Engineer: The target is a TIGR02444 family protein from Cellvibrionales, possibly just one domain of it: MLISTDDFWSWALERYQNPRVRDLLLALQESDDIIILEVMFMAWLGSRELQLDHIVCEQLRDSISPWVNHVVKPLRQQRQIWSQDPDAEKLKSMMLAIELEAEHQLAELLCGAVATEVLHYDAVCVDSNLALLPELCRKPDVIKQLSDVFRG

The starting design is a 70-residue minibinder: MEDILEKLLRMAEEGKSREAQFAYLDRVGDEIVEEAKSPIAKKAAEQIKKAISRIFKKLINALFDELEKQ

Predicted starting complex, target first:
Amino acid sequence: MLISTDDFWSWALERYQNPRVRDLLLALQESDDIIILEVMFMAWLGSRELQLDHIVCEQLRDSISPWVNHVVKPLRQQRQIWSQDPDAEKLKSMMLAIELEAEHQLAELLCGAVATEVLHYDAVCVDSNLALLPELCRKPDVIKQLSDVFRG
Amino acid sequence: MEDILEKLLRMAEEGKSREAQFAYLDRVGDEIVEEAKSPIAKKAAEQIKKAISRIFKKLINALFDELEKQ
Repeated sequence: MLISTDDFWSWALERYQNPRVRDLLLALQESDDIIILEVMFMAWLGSRELQLDHIVCEQLRDSISPWVNHVVKPLRQQRQIWSQDPDAEKLKSMMLAIELEAEHQLAELLCGAVATEVLHYDAVCVDSNLALLPELCRKPDVIKQLSDVFRG
Repeated sequence: MEDILEKLLRMAEEGKSREAQFAYLDRVGDEIVEEAKSPIAKKAAEQIKKAISRIFKKLINALFDELEKQ
């Protein structure tokens, strides 16, 4: 079974337009330093009855961490700095485009990291996949909120 | 490892050439690949190296194009 970046990306863009989804994910990014696209990916896999285990989840995190830490987070931070400078509007627009491209690359990395490592599970497993993330594993109420807003 | 974007901005302020910044990106990418320890991480690191080069070259070129307008 092939994990398709195009399928995941399209699903993520569509779900993220829902204010309930977006606002919850942004709040968790601020309070718990979640990686939004990683959370969405775990939910997407779970909605397709594809389950991860702790080992694969750690390998996934290790695979994306250099990209998130050296590219995505710094680009987001610089865009926020430039958004406060009216003379930097062209740089802000360029940075938004580059940041979106960096998020798409993160989607590629997520899909590439698990293509042969997921297990088919005969039921939706969104909650169990989300519970593998260290930022969420001790927050069952948050996991339930996330699975509720991703349901659709 | 130093923040790539911060380093590139500092290199631009120091007057470093496009080519010097491209060479820095290659060294960072090589380091990421060298540090990857598992087959999955190696595969991701090679993708990351290519993507760092692709994405940050766009940024470097845009910054130099803005400087040339000044």

Where does it sit?

Analyst: Across a helical face of the target. The binder's third helix runs past target P66, W67, V71, I98 and M94, with charged E101 and K90 alongside. The binder's N-terminal end lies against target H70, P74, L75 and Q78. All structures and outcomes here come from a prediction model, and none is a lab measurement.

Engineer: Is L5->I + I40->L expected to raise or lower affinity?

Analyst: It is expected to raise it. Binder I5 nestles against target P74, L75 and Q78, just as the leucine does. Position 40, in the third helix, moves from target A113 and E117 to Q59. Both edits keep a hydrophobic side chain and alter its branching, so the gain may come from shape, though neither can take the credit alone. This mutant becomes the reference.

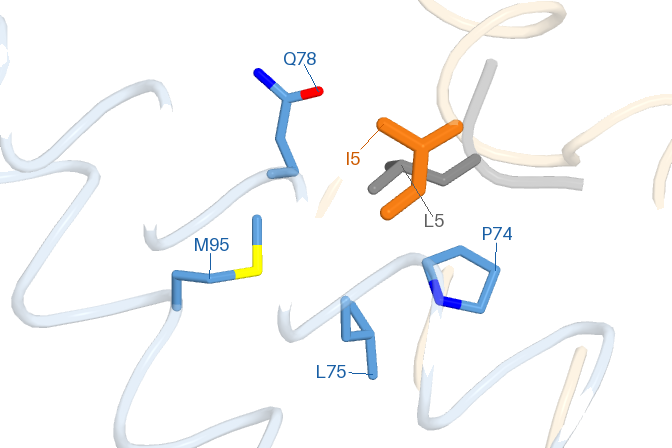
L5->I beside target P74, L75, Q78 and M95, with the old side chain gray, the new one orange and the target's residues blue. Each close-up shows one of several predicted models, with close polar atoms joined by dashes; the text goes by what most predictions agree on, which may be fewer bonds.

Engineer: Does A44->G + F56->A + E66->N leave predicted binding unchanged?

Analyst: No, it falls sharply. In the reference, binder A44 touches target S63, F56 covers V71 and L75, and E66 lies by L91 while forming a salt bridge with K90. The mutant cannot be placed on the target with confidence, so its contacts are unknown. Losing an aromatic ring, losing a charge and putting a flexible glycine in a helix could all contribute.

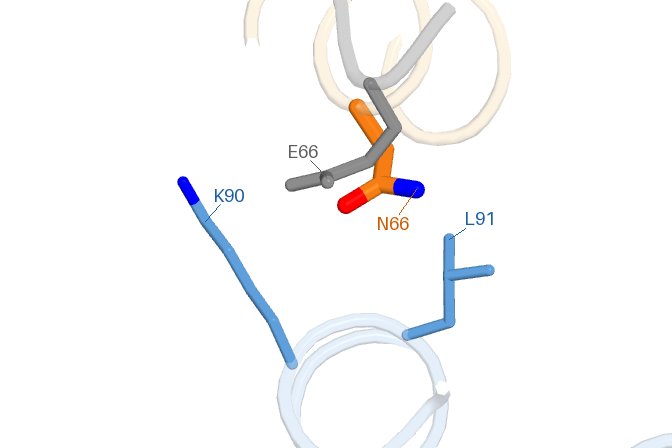
E66->N with target K90 and L91.

Engineer: Is predicted binding enhanced by I32->L + R54->N + L59->I?

Analyst: No, it is diminished. In the binder's second helix, L32 only grazes target P66 and H70, where isoleucine sits snugly. N54 loses the arginine's hydrogen bond to target Q105, probably for lack of reach. I59 keeps target M95 and I98 and adds M94, so the visible losses are at 32 and 54, although the edits can't be separated.

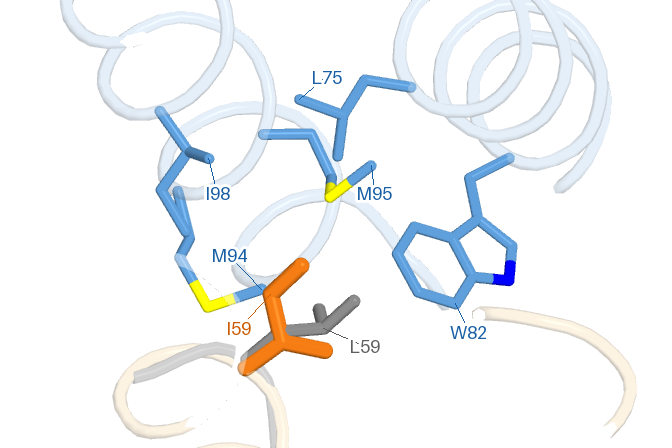
L59->I among target L75, W82, M94, M95 and I98.

Engineer: Comment on whether E13->D favours or disfavours binding in the model.

Analyst: It does neither. Binder position 13 has no lasting contact with the target as either acid. Elsewhere, binder A62 loses target M94 and binder E66 loses its salt bridge to K90, which suggests those contacts can loosen at little cost. The reference stays as it is.

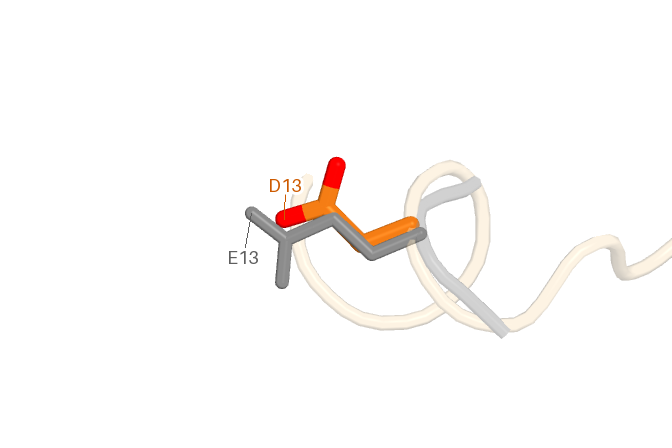
E13->D, with no target residue near enough to draw.

Engineer: Should we expect K58->D + L59->M to strengthen or weaken binding?

Analyst: Expect it to weaken. Binder K58 forms a salt bridge with target E101, while the short, acidic D58 finds no partner. M59 holds target I98 but lets go of M95. Binder R54 also loses its hydrogen bond to target Q105, and I55 loses A102. The middle of the third helix seems to loosen, and either edit could be responsible.

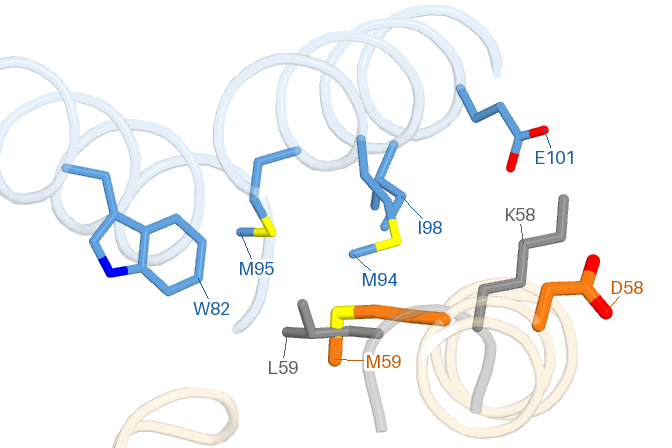
L59->M + K58->D with target W82, M94, M95, I98 and E101.

Engineer: Does the model leave binding unchanged with L40->I + L59->K?

Analyst: No, predicted binding drops a long way. Binder I40 only brushes target Q59 and S63, where leucine rests against Q59. K59 still reaches target I98 but loses M95, and binder I55 and A62 lose A102 and M94 respectively. Putting a charge into this hydrophobic patch is a plausible cost, though the mutant also undoes the earlier edit at 40.

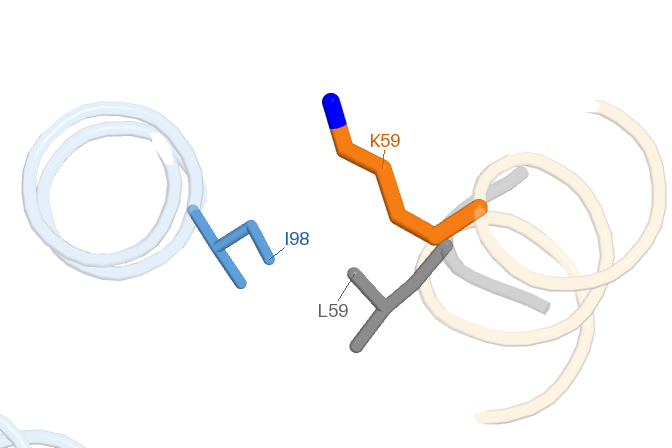
L59->K near target I98, with the old binder laid onto the new pose.

Engineer: Does D3->Q enhance predicted binding?

Analyst: No, it is essentially unaltered. Position 3, in the binder's N-terminal loop, leans on target P74 with either side chain. A proline ring has no charge to pair with, which may be why the acid is dispensable. The reference keeps D3.

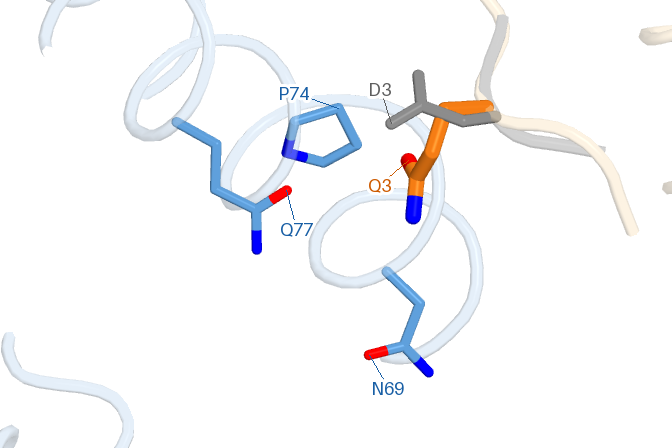
D3->Q with target N69, P74 and Q77.

Engineer: Does the prediction favour or disfavour I4->L + I5->L + E66->Q?

Analyst: It strongly disfavours it. Binder L4 keeps only a glancing contact with target H70, and M1 loses H70 too. L5 meets the same target residues as I5, and binder L9 gains Q78. At the far end, neutral Q66 gives up the salt bridge to target K90 and hardly reaches K90 or L91. Both ends of the interface weaken, so no single edit can be blamed.

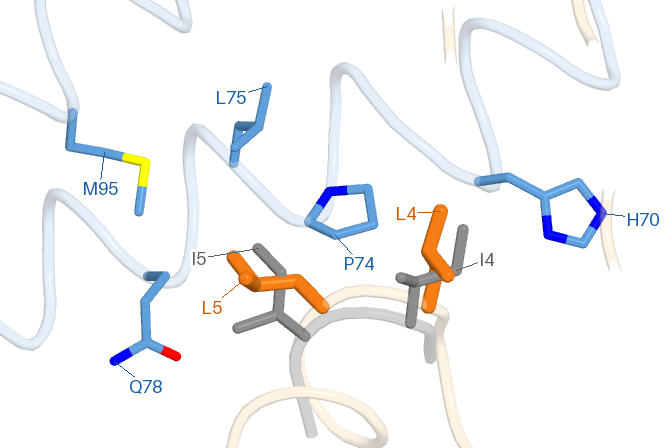
I5->L + I4->L with target H70, P74, L75, Q78 and M95.

Engineer: Is I5->Y + L40->N expected to enhance or reduce affinity?

Analyst: It is expected to reduce it greatly. Binder Y5 leaves target P74 and L75, keeping Q78 and reaching M95, while binder L59 loses M95. The ring may be too large for the isoleucine's niche and may displace its neighbour. Polar N40 also gives up the leucine's contact with target Q59.

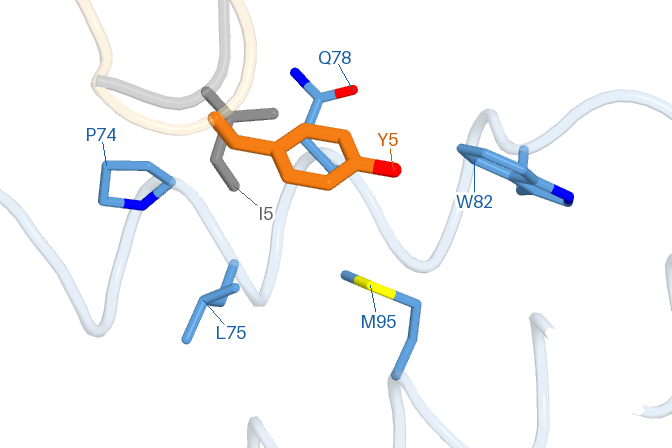
I5->Y with target P74, L75, Q78, W82 and M95.

Engineer: Is predicted binding the same with D3->E + L40->A + L63->V?

Analyst: No, it goes down. Binder E3 still touches target P74, and position 63 only skims W82 and L91 as either leucine or valine. The clearest change is at 40, where alanine loses target Q59 and just brushes S63. Binder I32 also loses target P66. The smaller side chain at 40 is a likely contributor, though it isn't tested alone.

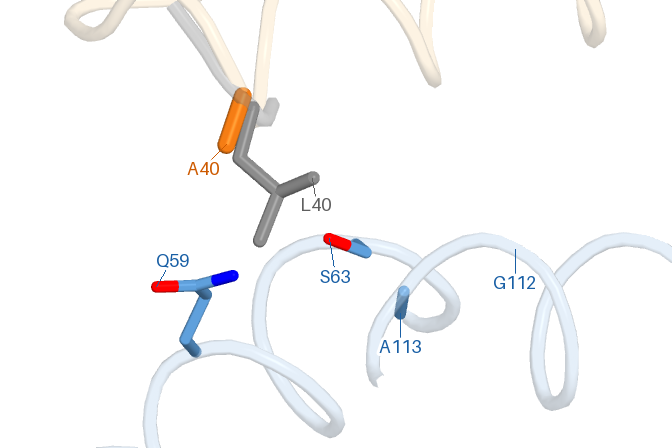
L40->A with target Q59, S63, G112 and A113.

Engineer: Is modelled binding enhanced by L63->F + K69->Y?

Analyst: No, diminished. Binder F63 loses even the leucine's light touch on target W82 and L91. Y69 removes the close approach of binder K69 to the equally positive target K90, but makes no stable contact itself. Relieving that repulsion ought to help, so these small contact changes don't fully explain the result.

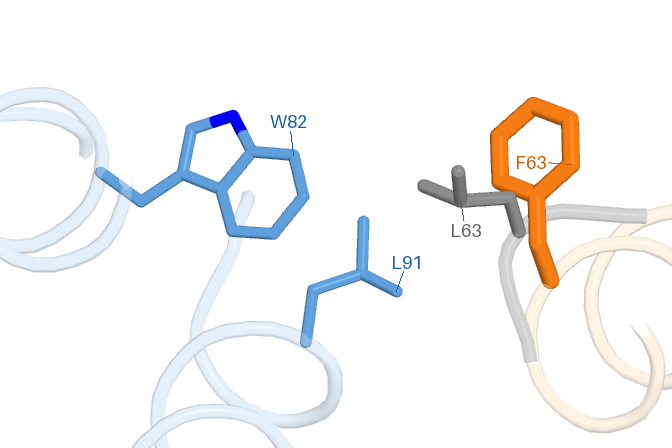
L63->F with target W82 and L91.

Engineer: Comment on how R54->K affects predicted binding.

Analyst: It favours binding. Binder R54 hydrogen-bonds to target Q105, whereas K54 forms a salt bridge with target E101, the acid that binder K58 also pairs with. The gain belongs to this lone edit, and trading a neutral partner for a charged one is the likely reason. This mutant is the new reference.

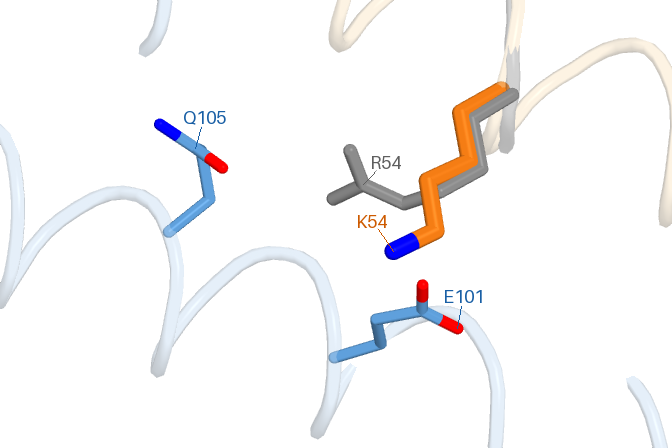
R54->K with target E101 and Q105.

Engineer: Is K58->E expected to raise or lower affinity?

Analyst: It is expected to lower it steeply. The salt bridge from binder K58 to target E101 gives way to two acids close together. With no other edit involved, this is good evidence that the charge matters, and it fits the decline in the mutant carrying D58.

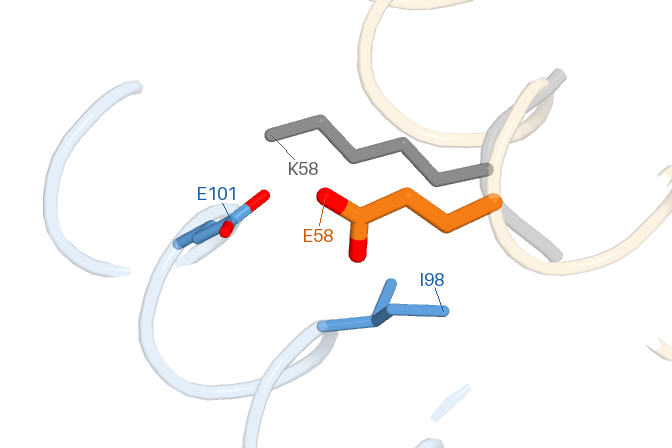
K58->E with target I98 and E101.

Engineer: Does E6->Q + A51->G + D65->E leave predicted binding unchanged?

Analyst: No, it goes up. Binder Q6, in the first helix, gains a hydrogen bond to target Q78, where the glutamate has no steady partner. G51 loses target Q105 and only grazes W67, but binder I55 gains I98. Removing the methyl group may let the helix settle differently. Position 65 has no persistent target contact either way. The credit can't be divided, and all three edits pass into the reference.

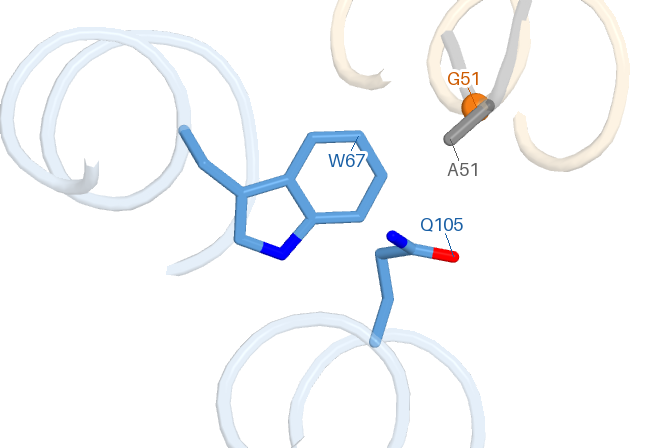
A51->G with target W67 and Q105.

Engineer: Is predicted binding enhanced by Q6->Y + I48->L?

Analyst: No, it is greatly diminished. Binder Y6 loses the hydrogen bond to target Q78. L48 keeps target P66 and W67 but loses L109. Binder I32 comes away from target P66 and H70, and L40 from Q59, while L9 gains Q78 and I55 gains V71. Such scattered changes suggest that the whole binder shifts, through either edit or both.

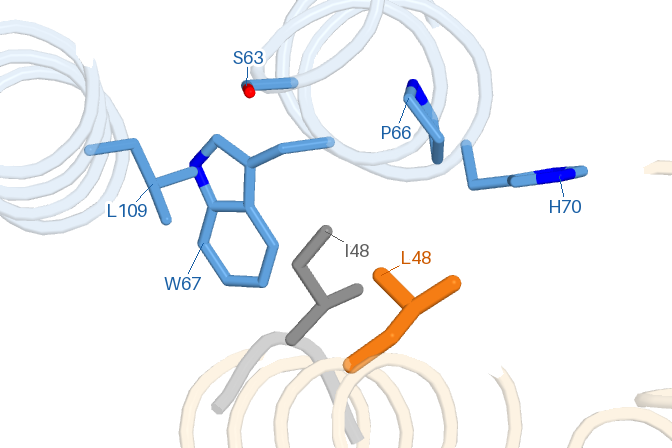
I48->L with target S63, P66, W67, H70 and L109.

Engineer: Does the model favour or disfavour K43->N + A62->I?

Analyst: Neither, as predicted binding is about the same. Binder position 43 makes no regular contact with the target before or after. I62 touches target M94 as alanine does, so the extra bulk seems tolerated without adding anything. The reference stands.

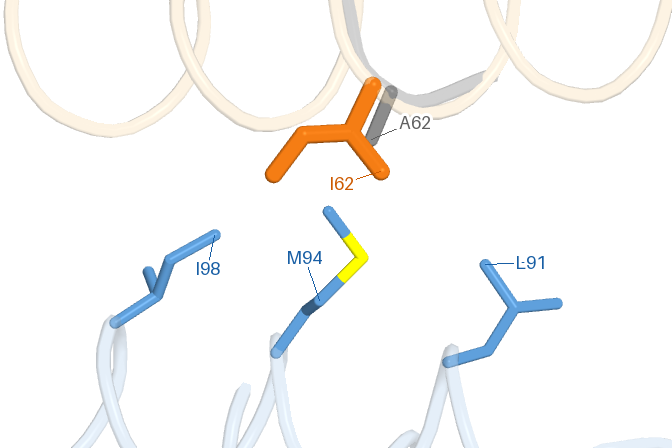
A62->I with target L91, M94 and I98.

Engineer: Which design comes out best overall?

Analyst: The one carrying L5->I + E6->Q + I40->L + A51->G + R54->K + D65->E. It is predicted to bind far better than the start, with a confidently modelled interface. Its sequence is: MEDIIQKLLRMAEEGKSREAQFAYLDRVGDEIVEEAKSPLAKKAAEQIKKGISKIFKKLINALFEELEKQ

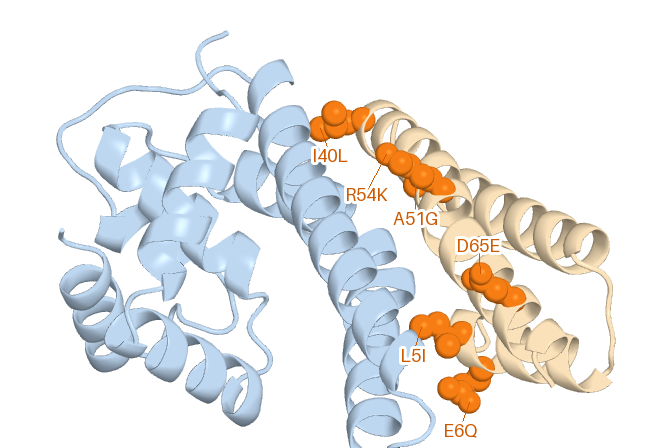
The whole final complex, with the target pale blue, the binder pale orange and the side chains that differ from the start as orange spheres.

Engineer: What does this target want from a binder?

Analyst: The predictions favour a long hydrophobic stripe on the third helix. Binder I48, I52, I55 and F56 cover the area around target W67 and V71, while L59 and L63 continue toward W82, M94 and L91. Binder I4, I5 and I32 line the stretch from target P66 to Q78, and L40 meets Q59. Shape appears to count, since even swaps between leucine and isoleucine change contacts.

Among polar residues, the strongest case is for lysine at binder 58, facing target E101. Lysine is also preferred to arginine at 54, although its salt bridge doesn't persist in the final model. Binder Q6 suits target Q78, and E66 suits K90, on weaker evidence. Positions 3, 13, 43 and 62 tolerate the edits tried.

Above all, the predictions argue against an acid at binder 58. Less certainly, because these come alongside other edits, they disfavour a charge at 59, small or polar residues at 40, alanine at 56 and aromatic rings at 5, 6 or 63.